The target is a DUF7704 domain-containing protein from Sordariomycetes.

Target sequence: MTSQLPAFPRFVFTIAEPISLISGTIGAVVLPRYFITAQTPTPILSFPEQSLLVAQQLGNMYFLAFLLGLFVLHSTTEIKVVRSYLWALWLADIGHMAVTCRVLGWEESVNILRWNEMTWGNLGATGFLFAVRSLYFLGAFGRDGEDEEDKRGRKKTRAKKEL

Starting minibinder: SHQAIEELDDLFVQKHEIAKIAKNGLLSPEETKKLVIDLYKRAEEHEKEHPALAFFTGVIKFKLIRIYRALN

Predicted complex (target, then binder):
């Protein structure tokens, strides 16, 4: 199942991304005031119940994404299902980053040295996942179903021909 | 408890505010260090009262130490 993905994307999507999603879940559900005020540089110290509800519901959606990632990547042998899942996340990454950049504005969005933890999550982690998904779709990590044994076999065959 | 979680959330909010003050120089280094020490004490008190949440108060204390060192 997950062994059909190239090694690096497999690690990113089965380990790194779930950790990122759980971090977002905890932030939004458990620490909704911190989660809200850290979204932008201007502090918000008033937290209407509607804003807490929205943050916690977003955290639940992060948890849903975490569960779907685990279930899809560990329960299916169909590469087309895996690729469709990754395609949906690719589109979601664009939406996530677009809304964040719109609210932060150009200056805050591009000044990486001034990013707080939340901006690193919203733009840094999401941007990294978006980049890995994009490179995966472009074939930068090799073909699906390829593993170290298959690569070694092709390397031996190629070396044999060159002799 | 629910009260313990709400207090923890507030500690994170205040840590975020102090980090902004330090980064933007909104207060003197001495004034900012006082805020760091005061919040550090609050985090330690919370940790003693709620040891199950020690991971989270540990994160706050670690960040506050880094802010304090940066002010020197």
């Amino acid at each position: 199942m997950t062994s059909q993905l190239p090694a690096f994307p497999r690690f990113v999507f089965t380990i790194a991304e779930p950790i990122s999603l759980i971090s977002g879940t905890i932030g939004a559900v458990v620490l909704p005031r911190y989660f809200i005020t850290a979204q932008t540089p201007t502090p918000i110290l008033s937290f209407p119940e509607q804003s807490l509800l929205v943050a916690q519901q977003l955290g639940n959606m992060y948890f849903l994404a975490f569960l779907l990632g685990l279930f899809v990547l560990h329960s299916t042998t169909e590469i087309k299902v895996v690729r469709s899942y990754l395609w949906a996340l690719w589109l979601a990454d664009i939406g996530h980053m677009a809304v964040t950049c719109r609210v932060l504005g150009w200056e805050e969005s591009v000044n990486i040295l001034r990013w707080n933890e939340m901006t690193w999550g919203n733009l840094g982690a999401t941007g990294f996942l978006f980049a890995v998904r994009s490179l995966y779709f472009l074939g930068a990590f090799g073909r699906d179903g390829e593993d170290e044994e298959d690569k070694r076999g092709r390397k031996k065959t190629r070396a044999k021909k060159e002799l | 408890s629910h009260q313990a979680i709400e207090e923890l959330d507030d500690l994170f909010v205040q840590k975020h505010e102090i980090a902004k003050i330090a980064k933007n120089g909104l207060l003197s280094p001495e004034e900012t260090k006082k805020l760091v020490i005061d919040l550090y004490k609050r985090a330690e008190e919370h940790e003693k009262e709620h040891p199950a949440l020690a991971f989270f108060t540990g994160v706050i204390k670690f960040k506050l130490i880094r802010i304090y060192r940066a002010l020197n």

All structures and binding effects described here are computed rather than measured.

## Mutant 1: D9P and K15Y

In silico, D9P with K15Y should sharply lower affinity for the target. In the starting binder's first helix, Asp9 forms a salt bridge with target Arg33 and hydrogen-bonds to the backbone of Arg33 and Tyr34, while Lys15 pairs with target Glu117. The mutant cannot be placed reliably on the target. Both charges are gone and proline tends to disrupt helices, so either swap could be responsible. The starting design remains the current lead.

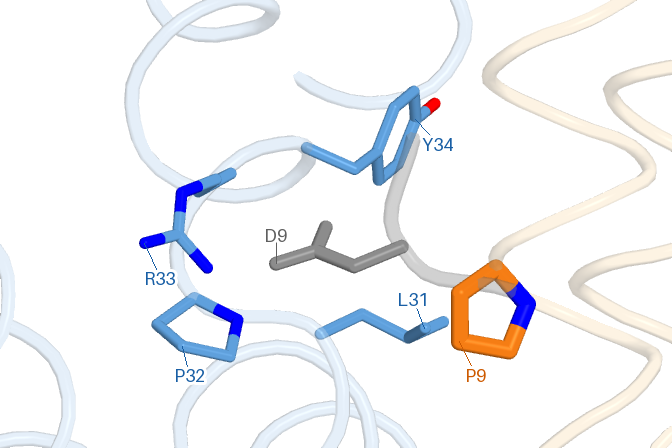
D9P beside target Leu31, Arg33 and Tyr34, with the old side chain gray, the new one orange and target residues blue. Here and below, any dashes link polar atoms that lie close in one sampled model; the text follows the consensus of the predictions, so the two can differ.

## Mutant 2: Q3E and E6L

Predicted binding under Q3E and E6L is impaired. Binder position 3 makes no lasting contact either way. Glu6 only grazes target Arg33, and Leu6 makes a backbone hydrogen bond to it. These contacts don't explain the loss, and neither swap is kept.

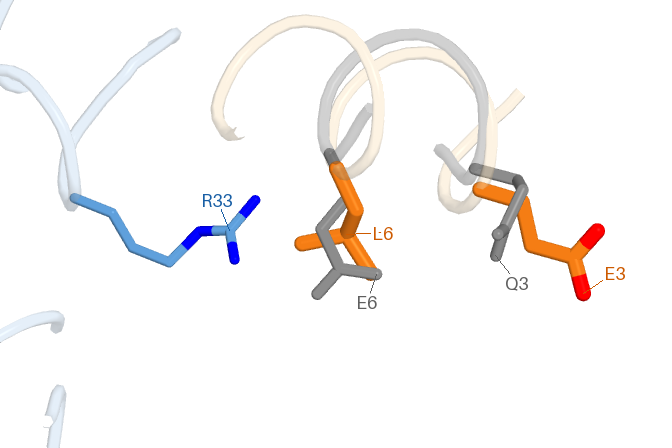
E6L and Q3E with target Arg33.

## Mutant 3: I5W and K23D

Relative to the current lead, I5W with K23D is predicted to give an equivalent binder. Trp5 rests against target Val30 just as isoleucine does. Asp23 gives up lysine's packing and backbone hydrogen bond with target Arg114, while binder Val13 and His16 pick up contacts. Gains and losses may cancel, and the lead is unchanged.

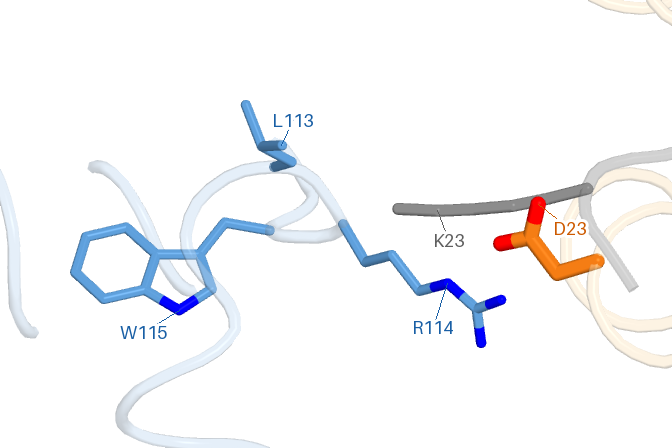
K23D near target Leu113, Arg114 and Trp115.

## Mutant 4: E6K and H16F

The E6K and H16F mutant is expected to bind less avidly than the current lead. Binder His16 normally nestles among target Tyr34, Thr37, Ala38 and Asn116, but the mutant has no dependable bound arrangement. Phenylalanine lacks histidine's polar nitrogens, and Lys6 could repel target Arg33. The two effects can't be separated here, and both swaps are dropped.

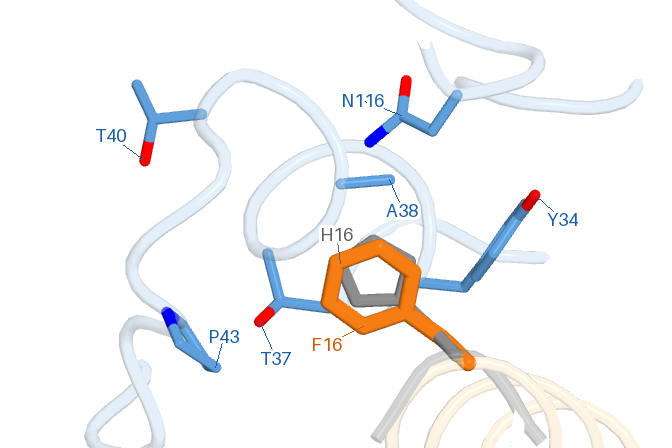
H16F among target Tyr34, Thr37, Ala38 and Asn116.

## Mutant 5: K20Y and F56Q

Should the binder carry K20Y and F56Q, its predicted affinity will rise substantially. Lys20, in the first helix, hydrogen-bonds to the backbone of target Pro41, whereas Tyr20 lies along the loop formed by Pro41, Thr42 and Pro43. Aromatic rings often stack well on prolines, which may explain the gain.

In the third helix, Gln56 loses phenylalanine's contact with target Ile26. Elsewhere, binder Val13 reaches target Phe47, and binder Lys15 and His16 gain hydrogen bonds to target Tyr34 and the Thr37 backbone, respectively. Both swaps go forward as the current lead.

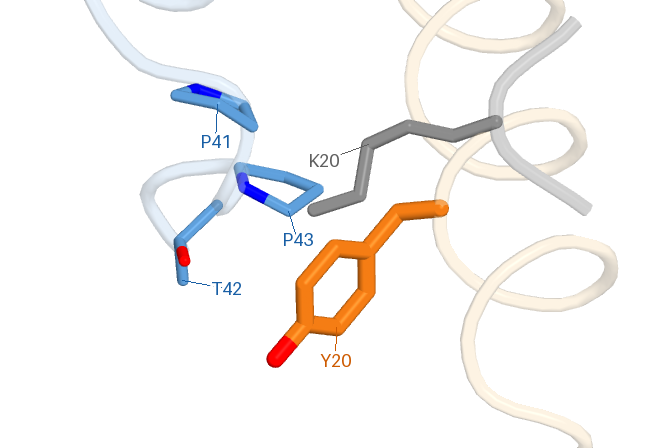
K20Y against target Pro41, Thr42 and Pro43.

## Mutant 6: H16F

The computed consequence of H16F alone is greatly weakened binding. Phe16 keeps histidine's packing against target Tyr34, Thr37, Ala38, Pro41 and Pro43, but loses the hydrogen bonds to the Thr37 and Thr40 backbone. Filling this pocket is apparently not enough without polar atoms to satisfy that backbone. His16 stays.

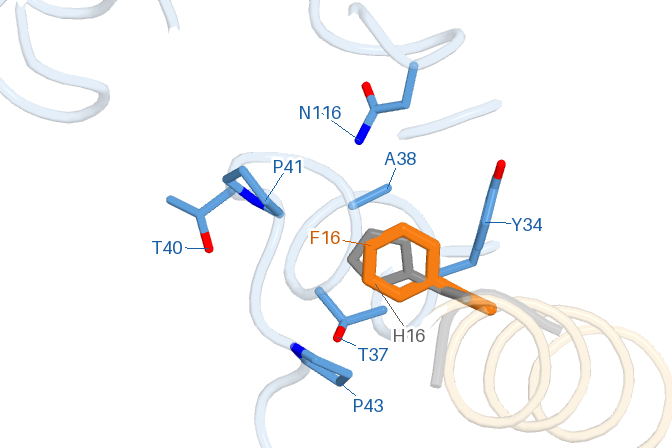
H16F with target Tyr34, Thr37, Thr40, Pro41 and Pro43.

## Mutant 7: Y20M

In silico, Y20M should lower affinity considerably. Of the target loop residues that tyrosine covers, Met20 touches only Pro43, and a new contact between binder Glu17 and target Leu45 doesn't compensate. A slim, flexible chain seems a poor substitute for a broad ring, so Tyr20 is retained.

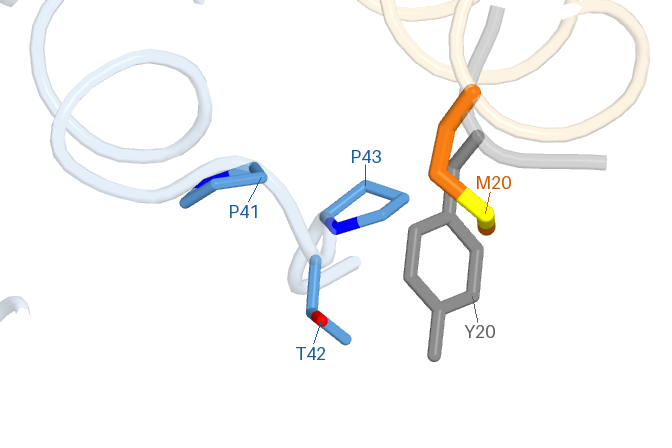
Y20M beside target Pro41, Thr42 and Pro43.

## Mutant 8: K63E

Modelled binding under K63E is preserved. Lys63, in the binder's third helix, forms a salt bridge with target Glu117, and Glu63 puts a like charge there instead. The contacts don't explain this tolerance, though it suggests the bridge contributes little. The lead keeps Lys63.

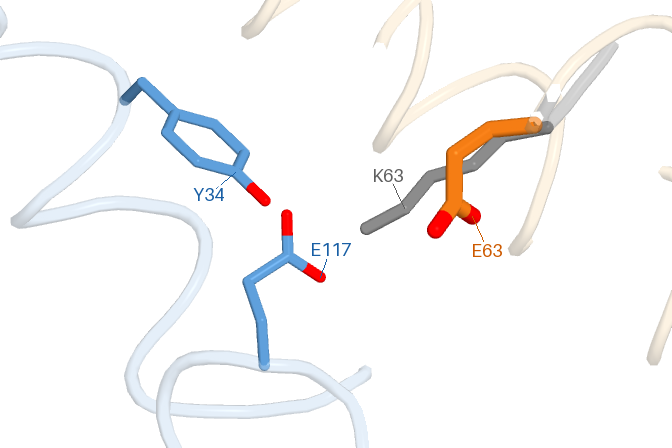
K63E near target Tyr34 and Glu117.

## Mutant 9: K23R

Relative to the current lead, K23R is predicted to make a better binder. Both side chains put a positive charge near target Arg114, but Arg23 also packs against it. The flat ends of arginines can stack despite their shared charge, which is one possible reason. K23R joins the lead.

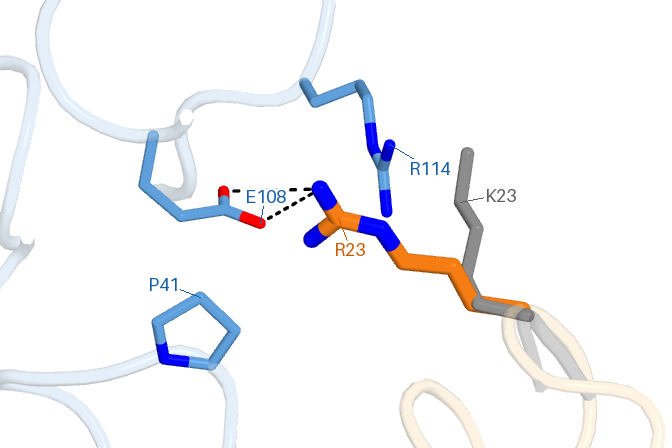
K23R with target Pro41, Glu108 and Arg114.

## Mutant 10: I5L and V59F

The I5L and V59F mutant is expected to bind more avidly than the current lead. Leu5 keeps the contact with target Val30. In the third helix, Val59 has no stable partner, whereas the larger Phe59 reaches target Glu117. Binder His16 also adds a hydrogen bond to the target's Pro41 backbone. Neither swap is tested alone, so they share the credit and both carry forward.

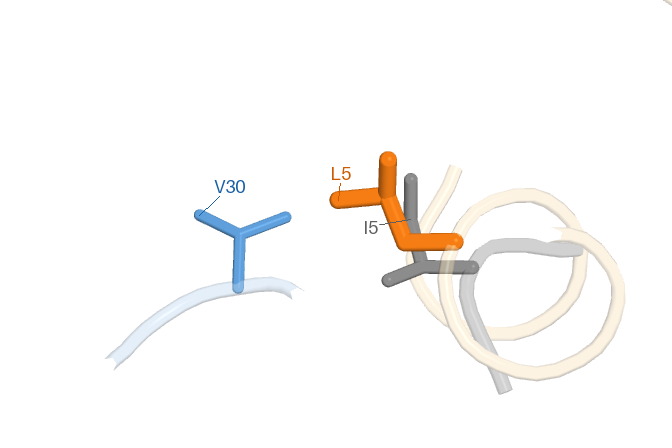
I5L beside target Val30.

## Mutant 11: D9A and H16L

Should the binder carry D9A and H16L, its modelled affinity will fall steeply. No trustworthy complex emerges. Alanine cannot reproduce Asp9's polar grip on target Arg33 and Tyr34, and leucine cannot make His16's hydrogen bonds to the target backbone. Either loss could matter, and the lead stands.

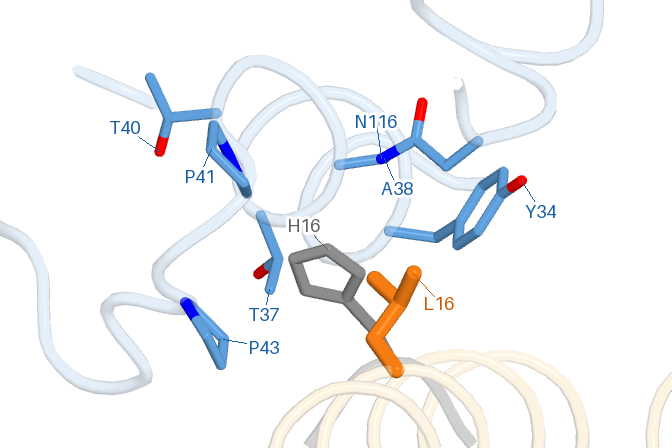
H16L among target Tyr34, Thr37, Thr40 and Pro41.

## Mutant 12: K15W and K63N

The predicted consequence of K15W with K63N is much weaker binding. Trp15 still touches target Tyr34 and Glu117, but without lysine's hydrogen bond and salt bridge, and Asn63 loses the other bridge to Glu117. Binder His16 and Phe59 also let go of target Pro41 and Glu117, respectively, although binder Asn24 gains a hydrogen bond to target Arg114. Since K63E is tolerated in an earlier lead, position 15 is the likelier cause. Both lysines stay.

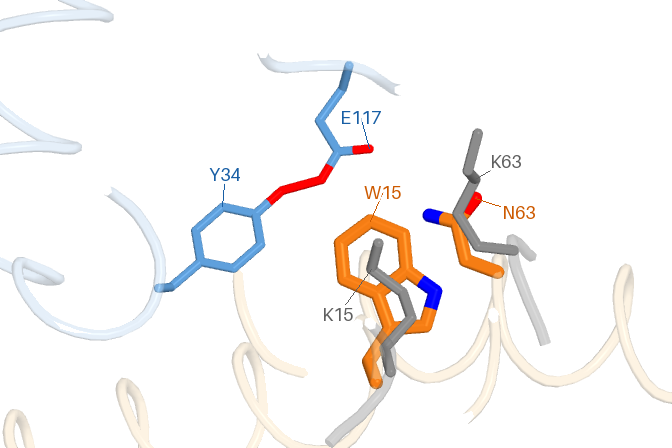
K15W and K63N with target Tyr34 and Glu117.

## Mutant 13: D9W and H16Q

In silico, D9W with H16Q should cut affinity severely. The binder's placement is too uncertain to read contacts from. Trp9 is bulky and has no charge to offer target Arg33, while Gln16 can hydrogen-bond but lacks histidine's ring. The pair doesn't tell us whether glutamine alone would serve, and neither swap is adopted.

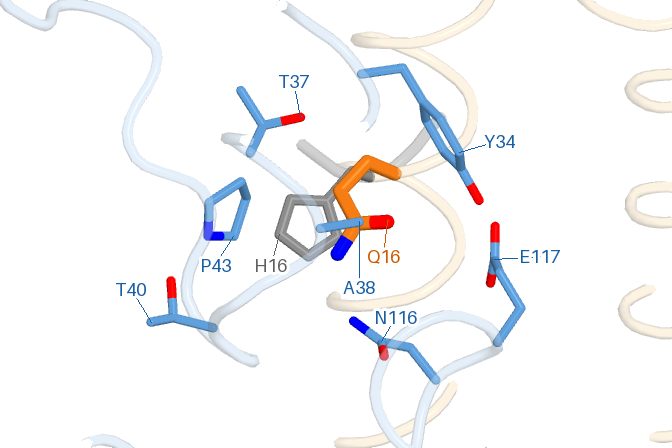
H16Q among target Tyr34, Thr37, Ala38 and Thr40.

## Mutant 14: V36I and R66S

Computed binding under V36I and R66S is essentially unchanged. These positions, in the binder's second and third helices, make no persistent target contact before or after, which fits the result. The lead is left as it is.

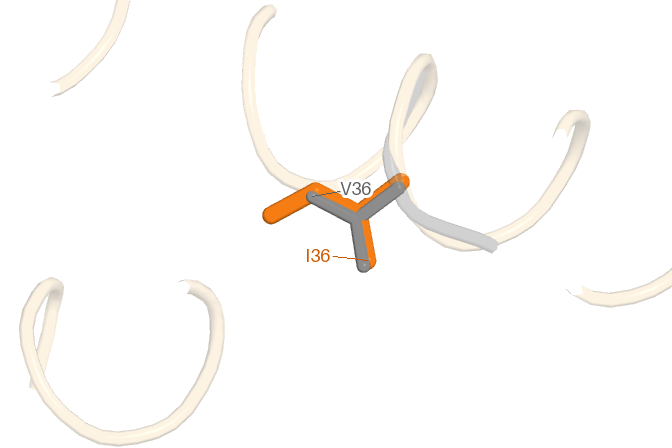
V36I, with no target residue near enough to draw.

## Mutant 15: L8K

Relative to the current lead, L8K is predicted to make a far poorer binder. Lys8 still touches target Leu31, but probably pays for bringing a charge into a greasy contact. Binder Lys15 also loses its hydrogen bond to target Tyr34. Leu8 stays.

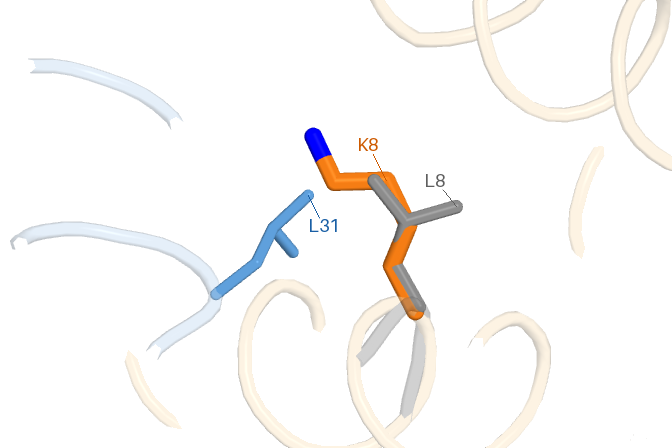
L8K beside target Leu31.

## Mutant 16: D10E and F12L

The D10E and F12L mutant is expected to bind about as well as the current lead. Leu12 covers target Leu31 and Tyr34 as phenylalanine does, so a ring seems optional here. Glu10 loses aspartate's salt bridge to target Arg33, and binder His16 slips off Tyr34, at no apparent net cost. Neither swap is kept.

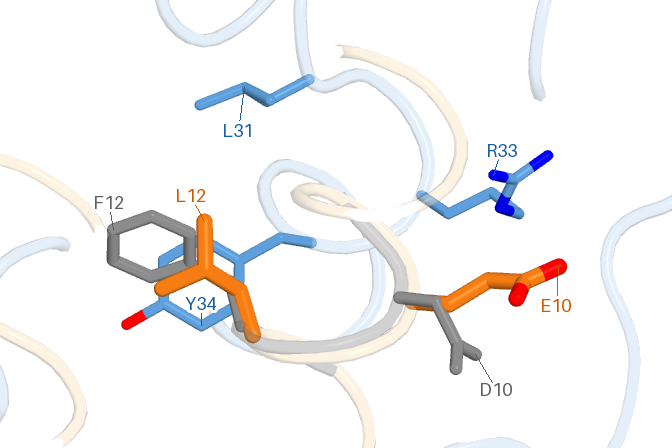
F12L and D10E with target Leu31, Arg33 and Tyr34.

## The overall best design

Mutant 10 ranks highest, carrying I5L, K20Y, K23R, F56Q and V59F. It is predicted to bind far better than the start, with a confidently modelled interface.

Final sequence: SHQALEELDDLFVQKHEIAYIARNGLLSPEETKKLVIDLYKRAEEHEKEHPALAFQTGFIKFKLIRIYRALN

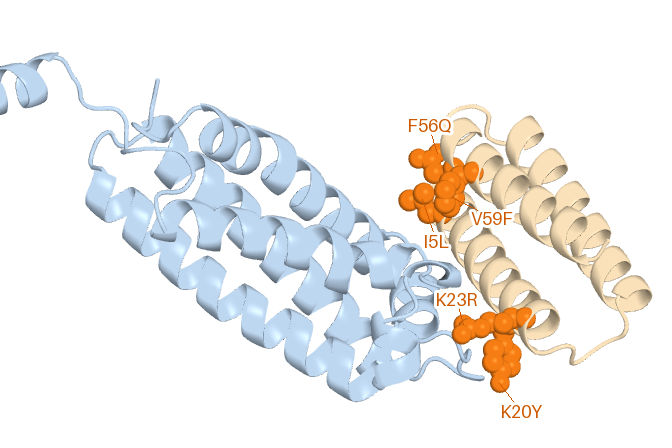
The final complex, with the target pale blue, the binder pale orange and side chains that differ from the start as orange spheres.

## What this target wants

The predictions favor a first helix with polar anchors: Asp9 at target Arg33 and Tyr34, Lys15 between target Tyr34 and Glu117, and His16 bonding to the target backbone at Thr37, Thr40 and Pro41. The case for His16 is cleanest, since the other two change only in pairs.

Around these, the models prefer hydrophobic side chains at binder positions 5, 8 and 12, over target Val30, Leu31 and Tyr34, and tyrosine at 20 on the proline-rich loop. Arginine suits position 23, where in the final complex it touches target Arg114 and forms a salt bridge with target Glu108. Binder Phe59 may add support from the third helix, while the charge at 63 seems to matter little.

The predictions argue against a positive charge at binder position 8, a nonpolar residue at 16, trading the ring at 20 for a flexible chain, and probably removing the charges at 9 and 15.